# Reshaping a helical minibinder for a bacterial HTH protein

We start with a minibinder of 89 residues that lays its first helix across the target, while its second and third helices hold the two flanks of the site. The target is a bacterial HTH cro/C1-type domain-containing protein. All the structures and binding effects here are predictions, and nothing has been measured.

Target sequence: METKNIILELRNKNSLSQEELAEKVFVTRQAVSRWENGETVPNTETLKLLSQLFDVSINTILGSPRKLICQCCGMPLEDVSMSRENDGSFNEDYCKWCYADGNYTYHDMDDLIDVCVKHMTGEGFNEDQARSYMKDMLPKLDYWKQHVKHQDGAES

Starting design: NKKEIDILIFGLQMLVYALFYLVEQYKEKIESGEGSDDELEEMEKQIKAFYKNIKKTMKKLRKIIKKAGDEDNMELLEINERRLKEYMQ

Structure prediction before any mutation:
């Protein structure tokens, strides 16, 4: 779905006229009309205001052009699972389980692995398989590249 | 409560992607030609058992989430049900 249609739908769901929307995000009514006709796309600052007003991520407003994944646990991000800053704005890098209340939930990769293994182990997938999967996947994510030191000597 | 449901949905997502990982490992062994017939049969049994476990878990979570009226986690459950259905076809 294109941005023009997403903005129109969000405005209508919130029972706002074009003028009322324009006032809330500090633009002219003509600017809103141009967005909804597909003539222009809101700039970055206006996208932030629209995101706050409608409680929808900027990625969603832009028609979901990026396939977002949590940089801590590797799970895909949806608006409903996406983390929030303390002011309620979306953080498109992390899910709500890995970043909440201004804090990262997991500081040690082994702690995250322990939690995930408890929930992913069952008939057909044992603890060793789950740990192997997590140990292969997590180091490739940006959060762990920045927070995990290379473990020397363990690779022989 | 909501904290417990949040954890269970997190776990469900991990289960779904763990299944996808198993299936990709199975496909890789077939493509390489290196798996014995016994190994491939065992992997198939593991995948089928794990798939059934995920479906059972989804049914349990749906009842819990519906009773709690947790709209966000219901949406996440349905997203994961669609992912599983589309991937396994």
């Amino acid at each position: 779905m294109e941005t023009k249609n997403i903005i129109l739908e969000l405005r209508n769901k919130n029972s706002l006229s074009q003028e009322e929307l324009a006032e809330k995000v500090f633009v002219t009514r003509q600017a809103v009309s141009r967005w909804e006709n597909g003539e222009t796309v809101p700039n970055t600052e206006t996208l932030k205001l629209l995101s706050q007003l409608f409680d929808v991520s900027i990625n969603t407003i832009l028609g979901s052009p990026r396939k977002l994944i949590c940089q801590c646990c590797g799970m895909p991000l949806e608006d409903v699972s996406m983390s929030r800053e303390n002011d309620g704005s979306f953080n498109e890098d992390y899910c709500k389980w890995c970043y909440a209340d201004g804090n990262y939930t997991y500081h040690d990769m082994d702690d995250l692995i322990d939690v995930c293994v408890k929930h992913m182990t069952g008939e057909g997938f044992n603890e060793d398989q789950a740990r192997s999967y997590m140990k292969d996947m997590l180091p490739k994510l940006d959060y762990w590249k920045q927070h995990v030191k290379h473990q020397d000597g363990a690779e022989s | 409560n909501k904290k417990e449901i949040d954890i269970l949905i997190f776990g469900l997502q991990m289960l779904v992607y763990a299944l996808f990982y198993l299936v990709e490992q199975y496909k890789e062994k077939i493509e390489s030609g290196e798996g014995s017939d016994d190994e491939l049969e065992e992997m198939e049994k593991q995948i089928k058992a794990f798939y059934k476990n995920i479906k059972k878990t989804m049914k349990k979570l749906r009842k819990i989430i519906k009773k709690a009226g947790d709209e966000d986690n219901m949406e996440l459950l349905e997203i994961n049900e669609r992912r599983l259905k589309e991937y396994m076809q």

On helix 1, the binder's Phe10 and Met14 settle against a largely hydrophobic surface that includes target Met75, Trp97, Cys116 and Met120. Helix 2 brings binder Phe50 to the target loop around Phe125. Helix 3 sets binder Leu76 against target Val80, Ser81 and Trp97, and binder Arg83 forms a salt bridge with target Glu78.

Each new design is made from the best one so far, which we call the baseline, and is compared with it.

## 1. Y17I and Q46N

Binder Tyr17, on helix 1, rests on target Met75 and Pro76, while binder Gln46, on helix 2, grazes target Gly124 and Gln129. Replacing both brings a large predicted gain, and this design becomes the baseline.

Ile17 now meets target Tyr133, Asn46 sits against target Gly124, and binder Ala18 reaches target Met120. Removing the bulky ring may let helix 1 settle differently, though we cannot divide the credit between the replacements.

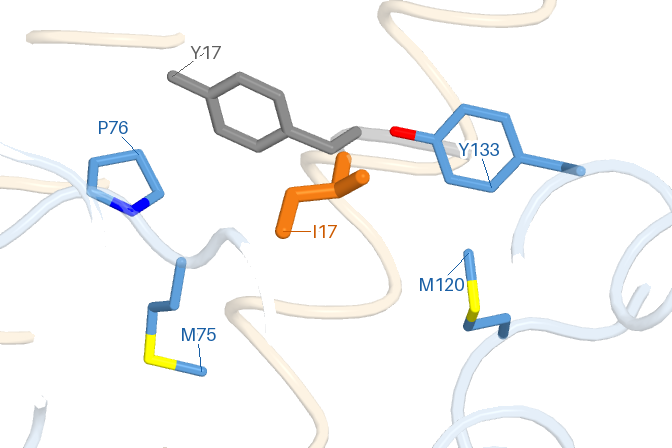
Y17I with the old side chain in gray, the new one in orange, and target Met75, Pro76, Met120 and Tyr133 in blue. Throughout, dashed lines are the polar contacts of just the one model drawn; only those that persist from model to model count as bonds in the text.

## 2. F10M and F50Y

Binder Phe10 touches target Met75, Trp97, Cys116 and His119, and binder Phe50 lies against target Thr121, Gly122 and Phe125. Predicted affinity hardly moves, so the baseline stays.

Met10 keeps only target Trp97 and His119, while Tyr50 hydrogen-bonds to the backbone of target Met120. Both replacements preserve a sizeable nonpolar surface, which may be enough.

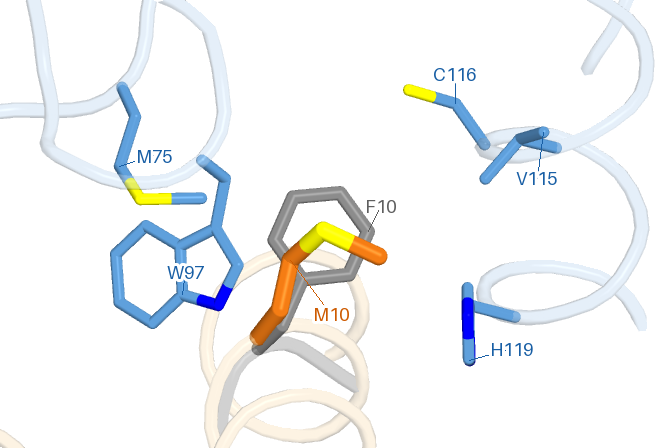
F10M beside target Met75, Trp97, Cys116 and His119.

## 3. D72W and I79K

Over on helix 3, binder Asp72 brushes target Val80, and binder Ile79 leans on target Glu78. The modelled interaction gets much weaker, and we keep neither replacement.

Trp72 finds target Val56 and Asp79, but Lys79 scarcely reaches target Glu78 despite their opposite charges. The binder also loses contacts from Glu75 to target Val80 and from Leu76 to target Ser81, along with Asp6's backbone hydrogen bond to target Trp97. The pair probably unseats this flank.

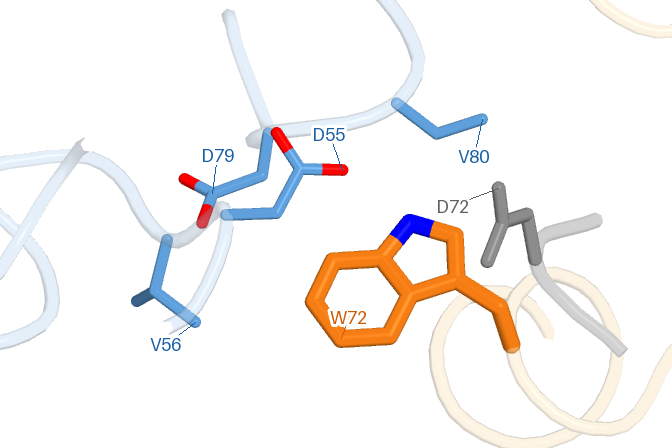
D72W near target Val56, Asp79 and Val80, with the old binder laid onto the new pose.

## 4. A18L and L76R

Binder Ala18 sits against target Met120 and Phe125, and binder Leu76 against target Val80 and Ser81. Computed binding is about the same, and the baseline stands.

The pose, however, changes. Leu18 contacts target Phe125 and Tyr133, while Arg76 lies on target Trp97 and hydrogen-bonds to target Tyr106. We therefore learn little about how either would fit the earlier pose.

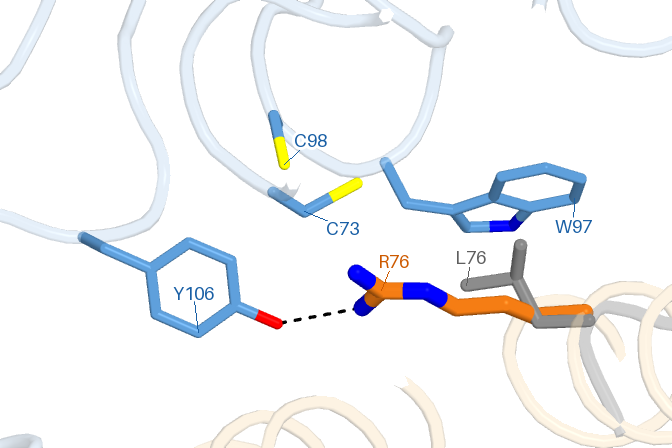
L76R near target Trp97 and Tyr106, with the old binder overlaid on the new pose.

## 5. I7M and L15K

Back on helix 1, binder Ile7 only skims target His119, and binder Leu15 touches target His119 and Met120. These replacements are expected to enhance affinity, and both pass into the new baseline.

Met7 rests against target His119, and Lys15 keeps the contact with target Met120. Binder Phe50 also gains a backbone-to-backbone hydrogen bond with target Glu123, although binder Asp6 loses a salt bridge to target Lys96. Flexible, unbranched chains may suit this edge of the target helix, but neither replacement is tested alone.

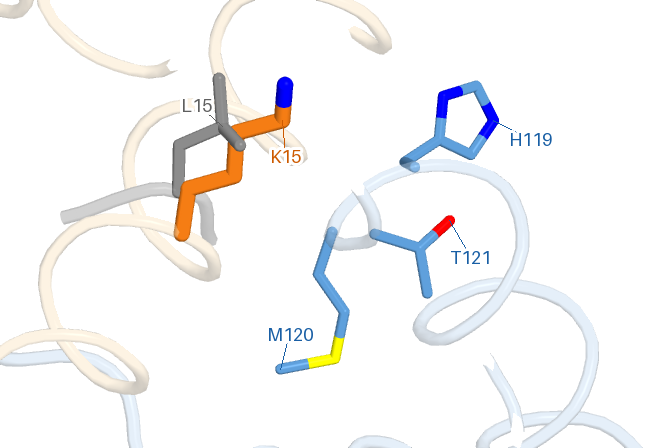
L15K next to target His119, Met120 and Thr121.

## 6. D6L and M7A

Binder Asp6 makes a backbone hydrogen bond to target Trp97, and its neighbor Met7 contacts target His119. The result is a predicted loss, so we set this design aside.

Leu6 retains the bond and adds packing against target Trp97, but Ala7 is almost out of reach of target His119. Shortening position 7 is a plausible cause, and removing the charge at position 6 may contribute.

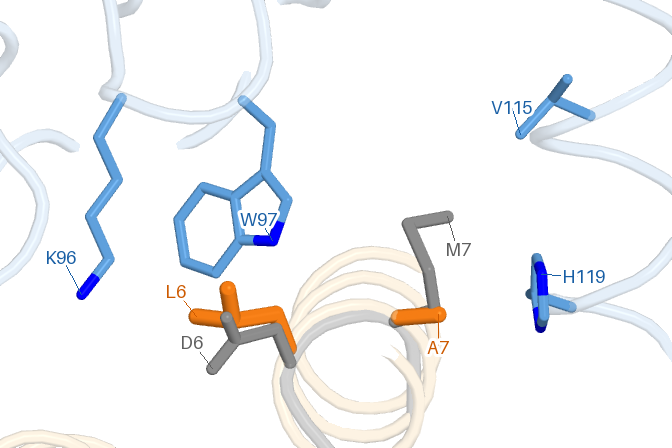
D6L and M7A with target Lys96, Trp97, Val115 and His119.

## 7. I17Q and N53R

In this baseline, binder Ile17 lies on target Pro76, and binder Asn53, on helix 2, grazes target Gly122 and Glu123. Expected affinity is essentially unchanged, and the baseline remains.

Gln17 touches target Met75 and Pro76, and Arg53 hydrogen-bonds to the backbone of target Met120 and Glu123. Such bonds may only repay the cost of taking polar groups out of water.

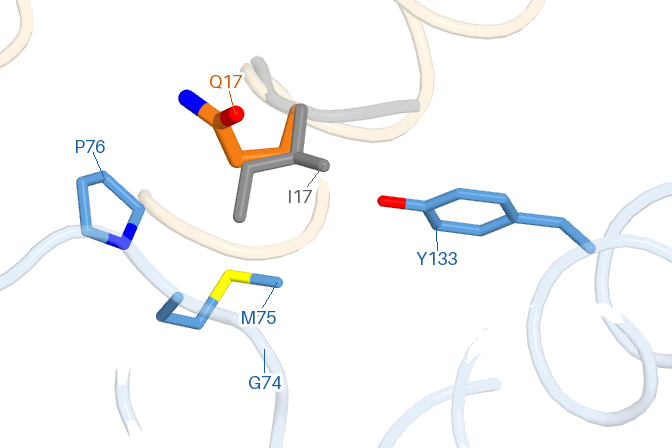
I17Q among target Gly74, Met75, Pro76 and Tyr133.

## 8. Y21H and F50Y

Binder Tyr21, on helix 1, meets target Tyr133, while the binder's Phe50 covers target Gly124 and Phe125. We see neither a predicted gain nor a loss, and carry nothing forward.

His21 and Tyr50 preserve those contacts, and Tyr50 again bonds to the backbone of target Met120. The rings seem to do the same jobs as before, with no evident reward for the extra bond.

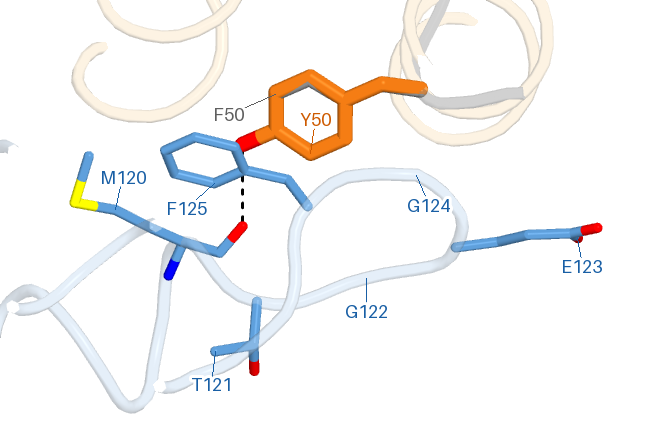
F50Y along the target stretch from Met120 to Phe125.

## 9. Y21H and I54V

The same replacement of binder Tyr21, opposite target Tyr133, now comes with one at binder Ile54, a helix 2 residue with no lasting target contact. The modelled interaction holds level, and the baseline is unchanged.

His21 still meets target Tyr133, and Val54 stays off the interface. A smaller ring appears sufficient at position 21.

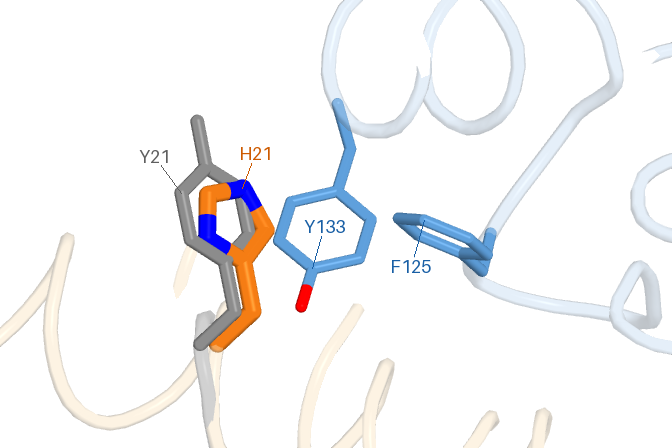
Y21H beside target Phe125 and Tyr133.

## 10. A49S and E75R

Binder Ala49, on helix 2, touches target Glu123, and binder Glu75, on helix 3, touches target Val80. The pair is computed to be neutral and is not kept.

Ser49 maintains its contact, while Arg75 largely withdraws from target Val80. Since even a charge reversal is tolerated, position 75 probably contributes little.

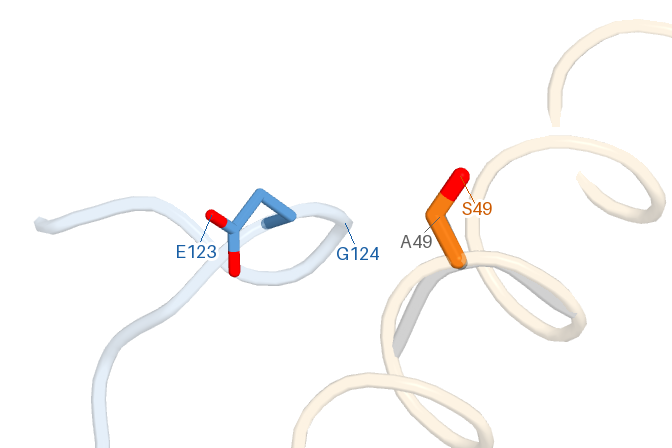
A49S next to target Glu123 and Gly124.

## 11. E75N and L76R

Binder Glu75 contacts target Val80, and binder Leu76 nestles among target Val80, Ser81 and Trp97. Replacing them is predicted to weaken binding sharply, so we keep the baseline.

Asn75 leaves the interface, Arg76 retains only target Val80, and binder Asp6, Ile9 and Phe10 all lose their hold on target Trp97. A charge may fit poorly in the leucine's niche. Design 4 tolerates Arg76, but with a different companion replacement and another pose.

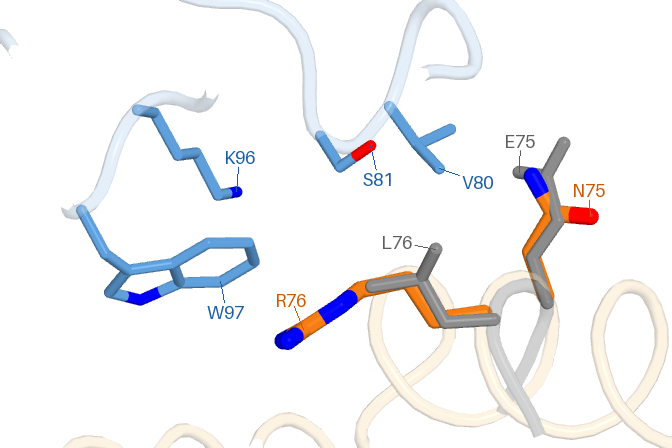
L76R and E75N with target Val80, Ser81, Lys96 and Trp97.

## 12. I17Q and R83Y

Binder Ile17 and Arg83 both touch target Pro76, and the arginine also makes its salt bridge to target Glu78. Predicted binding stays about where it is, as does the baseline.

Gln17 again spans target Met75 and Pro76. Tyr83 lies against target Pro76 and Glu78 and hydrogen-bonds to the latter, which may stand in for the salt bridge.

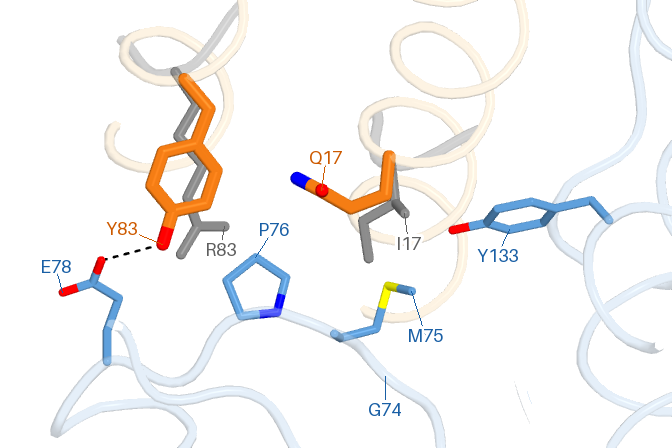
I17Q and R83Y near target Met75, Pro76 and Glu78.

## 13. I17M and A49H

Here we replace binder Ile17, which rests on target Pro76, and binder Ala49, which rests on target Glu123. No real change in affinity is expected, and neither replacement is adopted.

Met17 stretches over target Gly74, Met75 and Pro76, and His49 adds a hydrogen bond to target Glu123. The contacts do not explain why these additions bring no advantage.

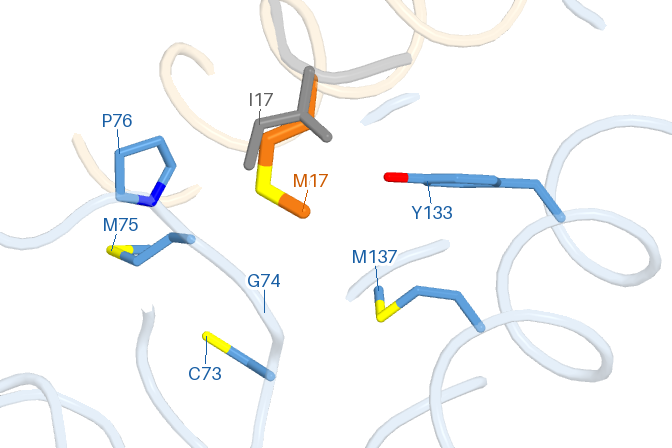
I17M among target Gly74, Met75, Pro76, Tyr133 and Met137.

## 14. K15R and V16I

Binder Lys15 lies along target Met120, while binder Val16 has no consistent partner on the target. These conservative replacements are computed to be unfavorable, and the baseline holds.

Arg15 hydrogen-bonds to the backbone of target Met120 and Thr121 and reaches target Phe125, while Ile16 stays out of contact. Meanwhile, binder Asn46 and Ala49 lose target Gly124 and Glu123, respectively. The arginine may engage the loop at the expense of helix 2, though Ile16 could also alter the binder's own packing.

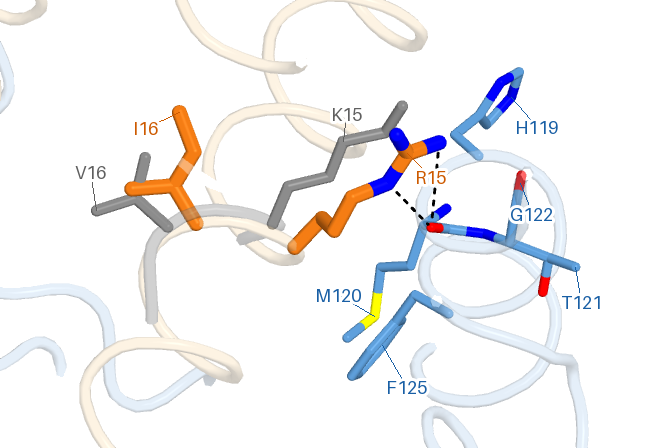
K15R and V16I with target Met120, Thr121 and Phe125.

## 15. D6F and M14K

Binder Asp6 has its backbone bond to target Trp97, and binder Met14 sits among target Met75, Met120 and Met134. The modelled interaction gets weaker, and we drop both replacements.

Phe6 keeps the bond and lies against target Lys96 and Trp97. Lys14 stays among the methionines and hydrogen-bonds to the backbone of target Cys73. That is probably poor compensation for placing a charge in greasy surroundings, although Phe6 may share the blame.

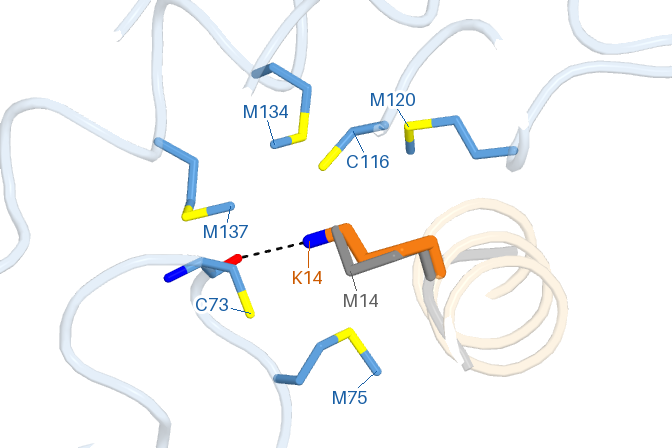
M14K surrounded by target Cys73, Met75, Met120 and Met134.

## 16. G11M and L76Y

Binder Gly11, on helix 1, just brushes target His119 and Met120, while binder Leu76 contacts target Val80, Ser81 and Trp97. There is a large predicted loss, and the baseline stays.

Tyr76 keeps the leucine's partners. Met11 presses on target His119, and binder Met7 loses that contact. Crowding at either replaced position is possible, but the contacts alone do not account for so large an effect.

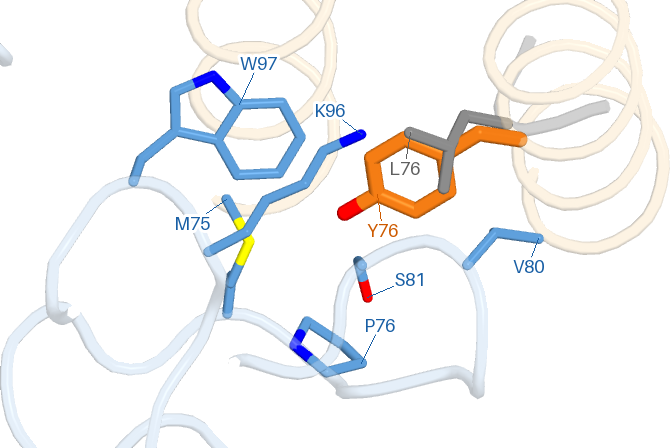
L76Y beside target Val80, Ser81 and Trp97.

## 17. I17Y and Y21I

Now two binder residues trade identities: Ile17, which touches target Pro76, and Tyr21, which touches target Tyr133. The exchange is expected to reduce affinity and is not retained.

Tyr17 contacts target Met75, which binder Phe10 loses, and Ile21 still meets target Tyr133. Together with design 1, this suggests that tyrosine fits position 17 poorly, but losing the ring at position 21 could matter too.

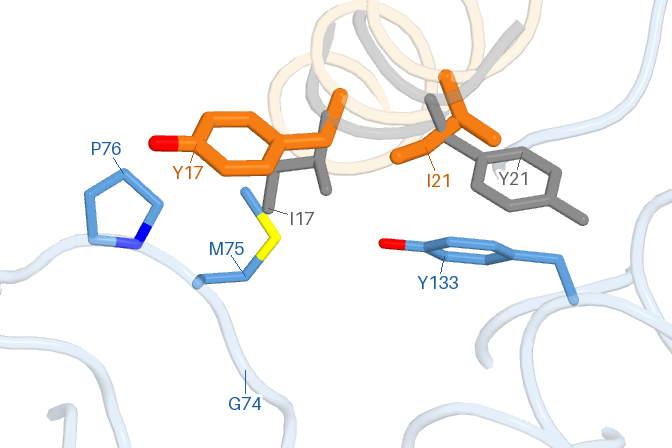
I17Y and Y21I with target Met75, Pro76 and Tyr133.

## 18. G11L and F50W

Binder Gly11 lightly touches target His119 and Met120. Binder Phe50 covers target Gly124 and Phe125 and shares a backbone bond with target Glu123. Enlarging both is predicted to weaken binding, so the baseline remains.

Leu11 takes over target His119 from binder Met7, much as in design 16. Trp50 shifts toward target Met120, Thr121 and Gly122, keeping target Phe125 but losing the backbone bond. Either side chain may be too large for its place.

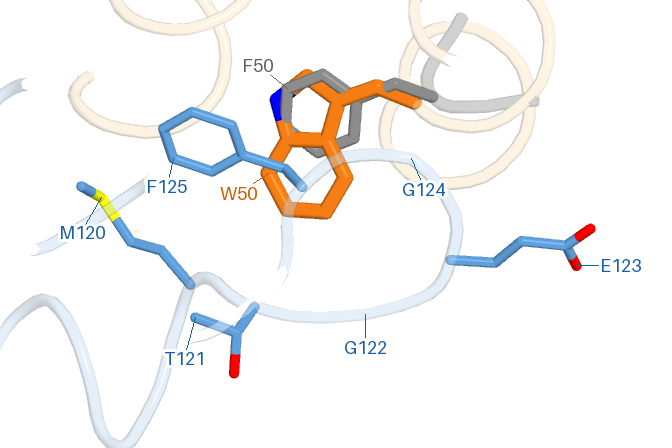
F50W against the target segment from Met120 to Phe125.

## The best design and what this target wants

The best design overall is design 5, which carries Y17I, Q46N, I7M and L15K. It shows a large predicted gain over the start, and its interface is modelled with confidence.

Final design: NKKEIDMLIFGLQMKVIALFYLVEQYKEKIESGEGSDDELEEMEKNIKAFYKNIKKTMKKLRKIIKKAGDEDNMELLEINERRLKEYMQ

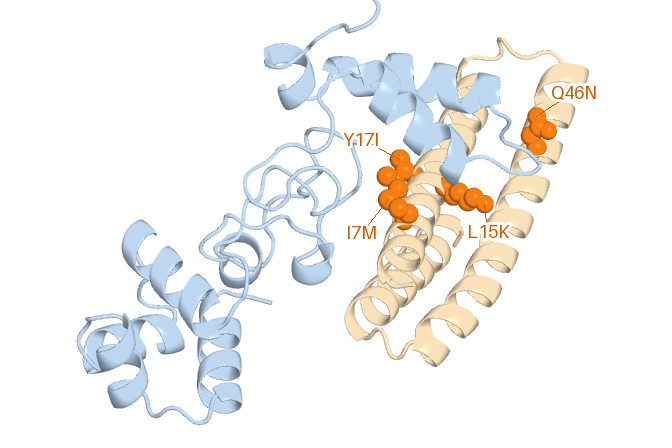
The whole final complex, with the target in pale blue, the binder in pale orange, and side chains that differ from the start as orange spheres.

Because the replacements come in pairs, our lessons about single positions are inferences. At the center, the predictions favor a hydrophobic face on helix 1: phenylalanine or methionine at binder position 10 against target Trp97, and binder Met14 among the target's methionines. Beside these, they favor the flexible binder pair Met7 and Lys15, facing target His119 and Met120. Binder position 17 accepts isoleucine, glutamine or methionine, and position 21 accepts a tyrosine or histidine ring against target Tyr133.

On the flanks, the predictions favor phenylalanine or tyrosine at binder position 50 against target Phe125, and binder Leu76 between target Val80 and Trp97. Target Glu78 is served by binder Ile79, together with arginine or tyrosine at binder position 83.

Designs are predicted to fare worse when they enlarge the binder's Gly11, make position 6 hydrophobic, shorten Met7, charge position 14, or put arginine at 15, tyrosine at 17 or tryptophan at 50. The largest predicted losses all involve helix 3, at position 76 or at positions 72 and 79 together. Added side-chain hydrogen bonds repeatedly bring no computed benefit, so the predictions favor side chains sized to keep the hydrophobic center and both flanks seated at once.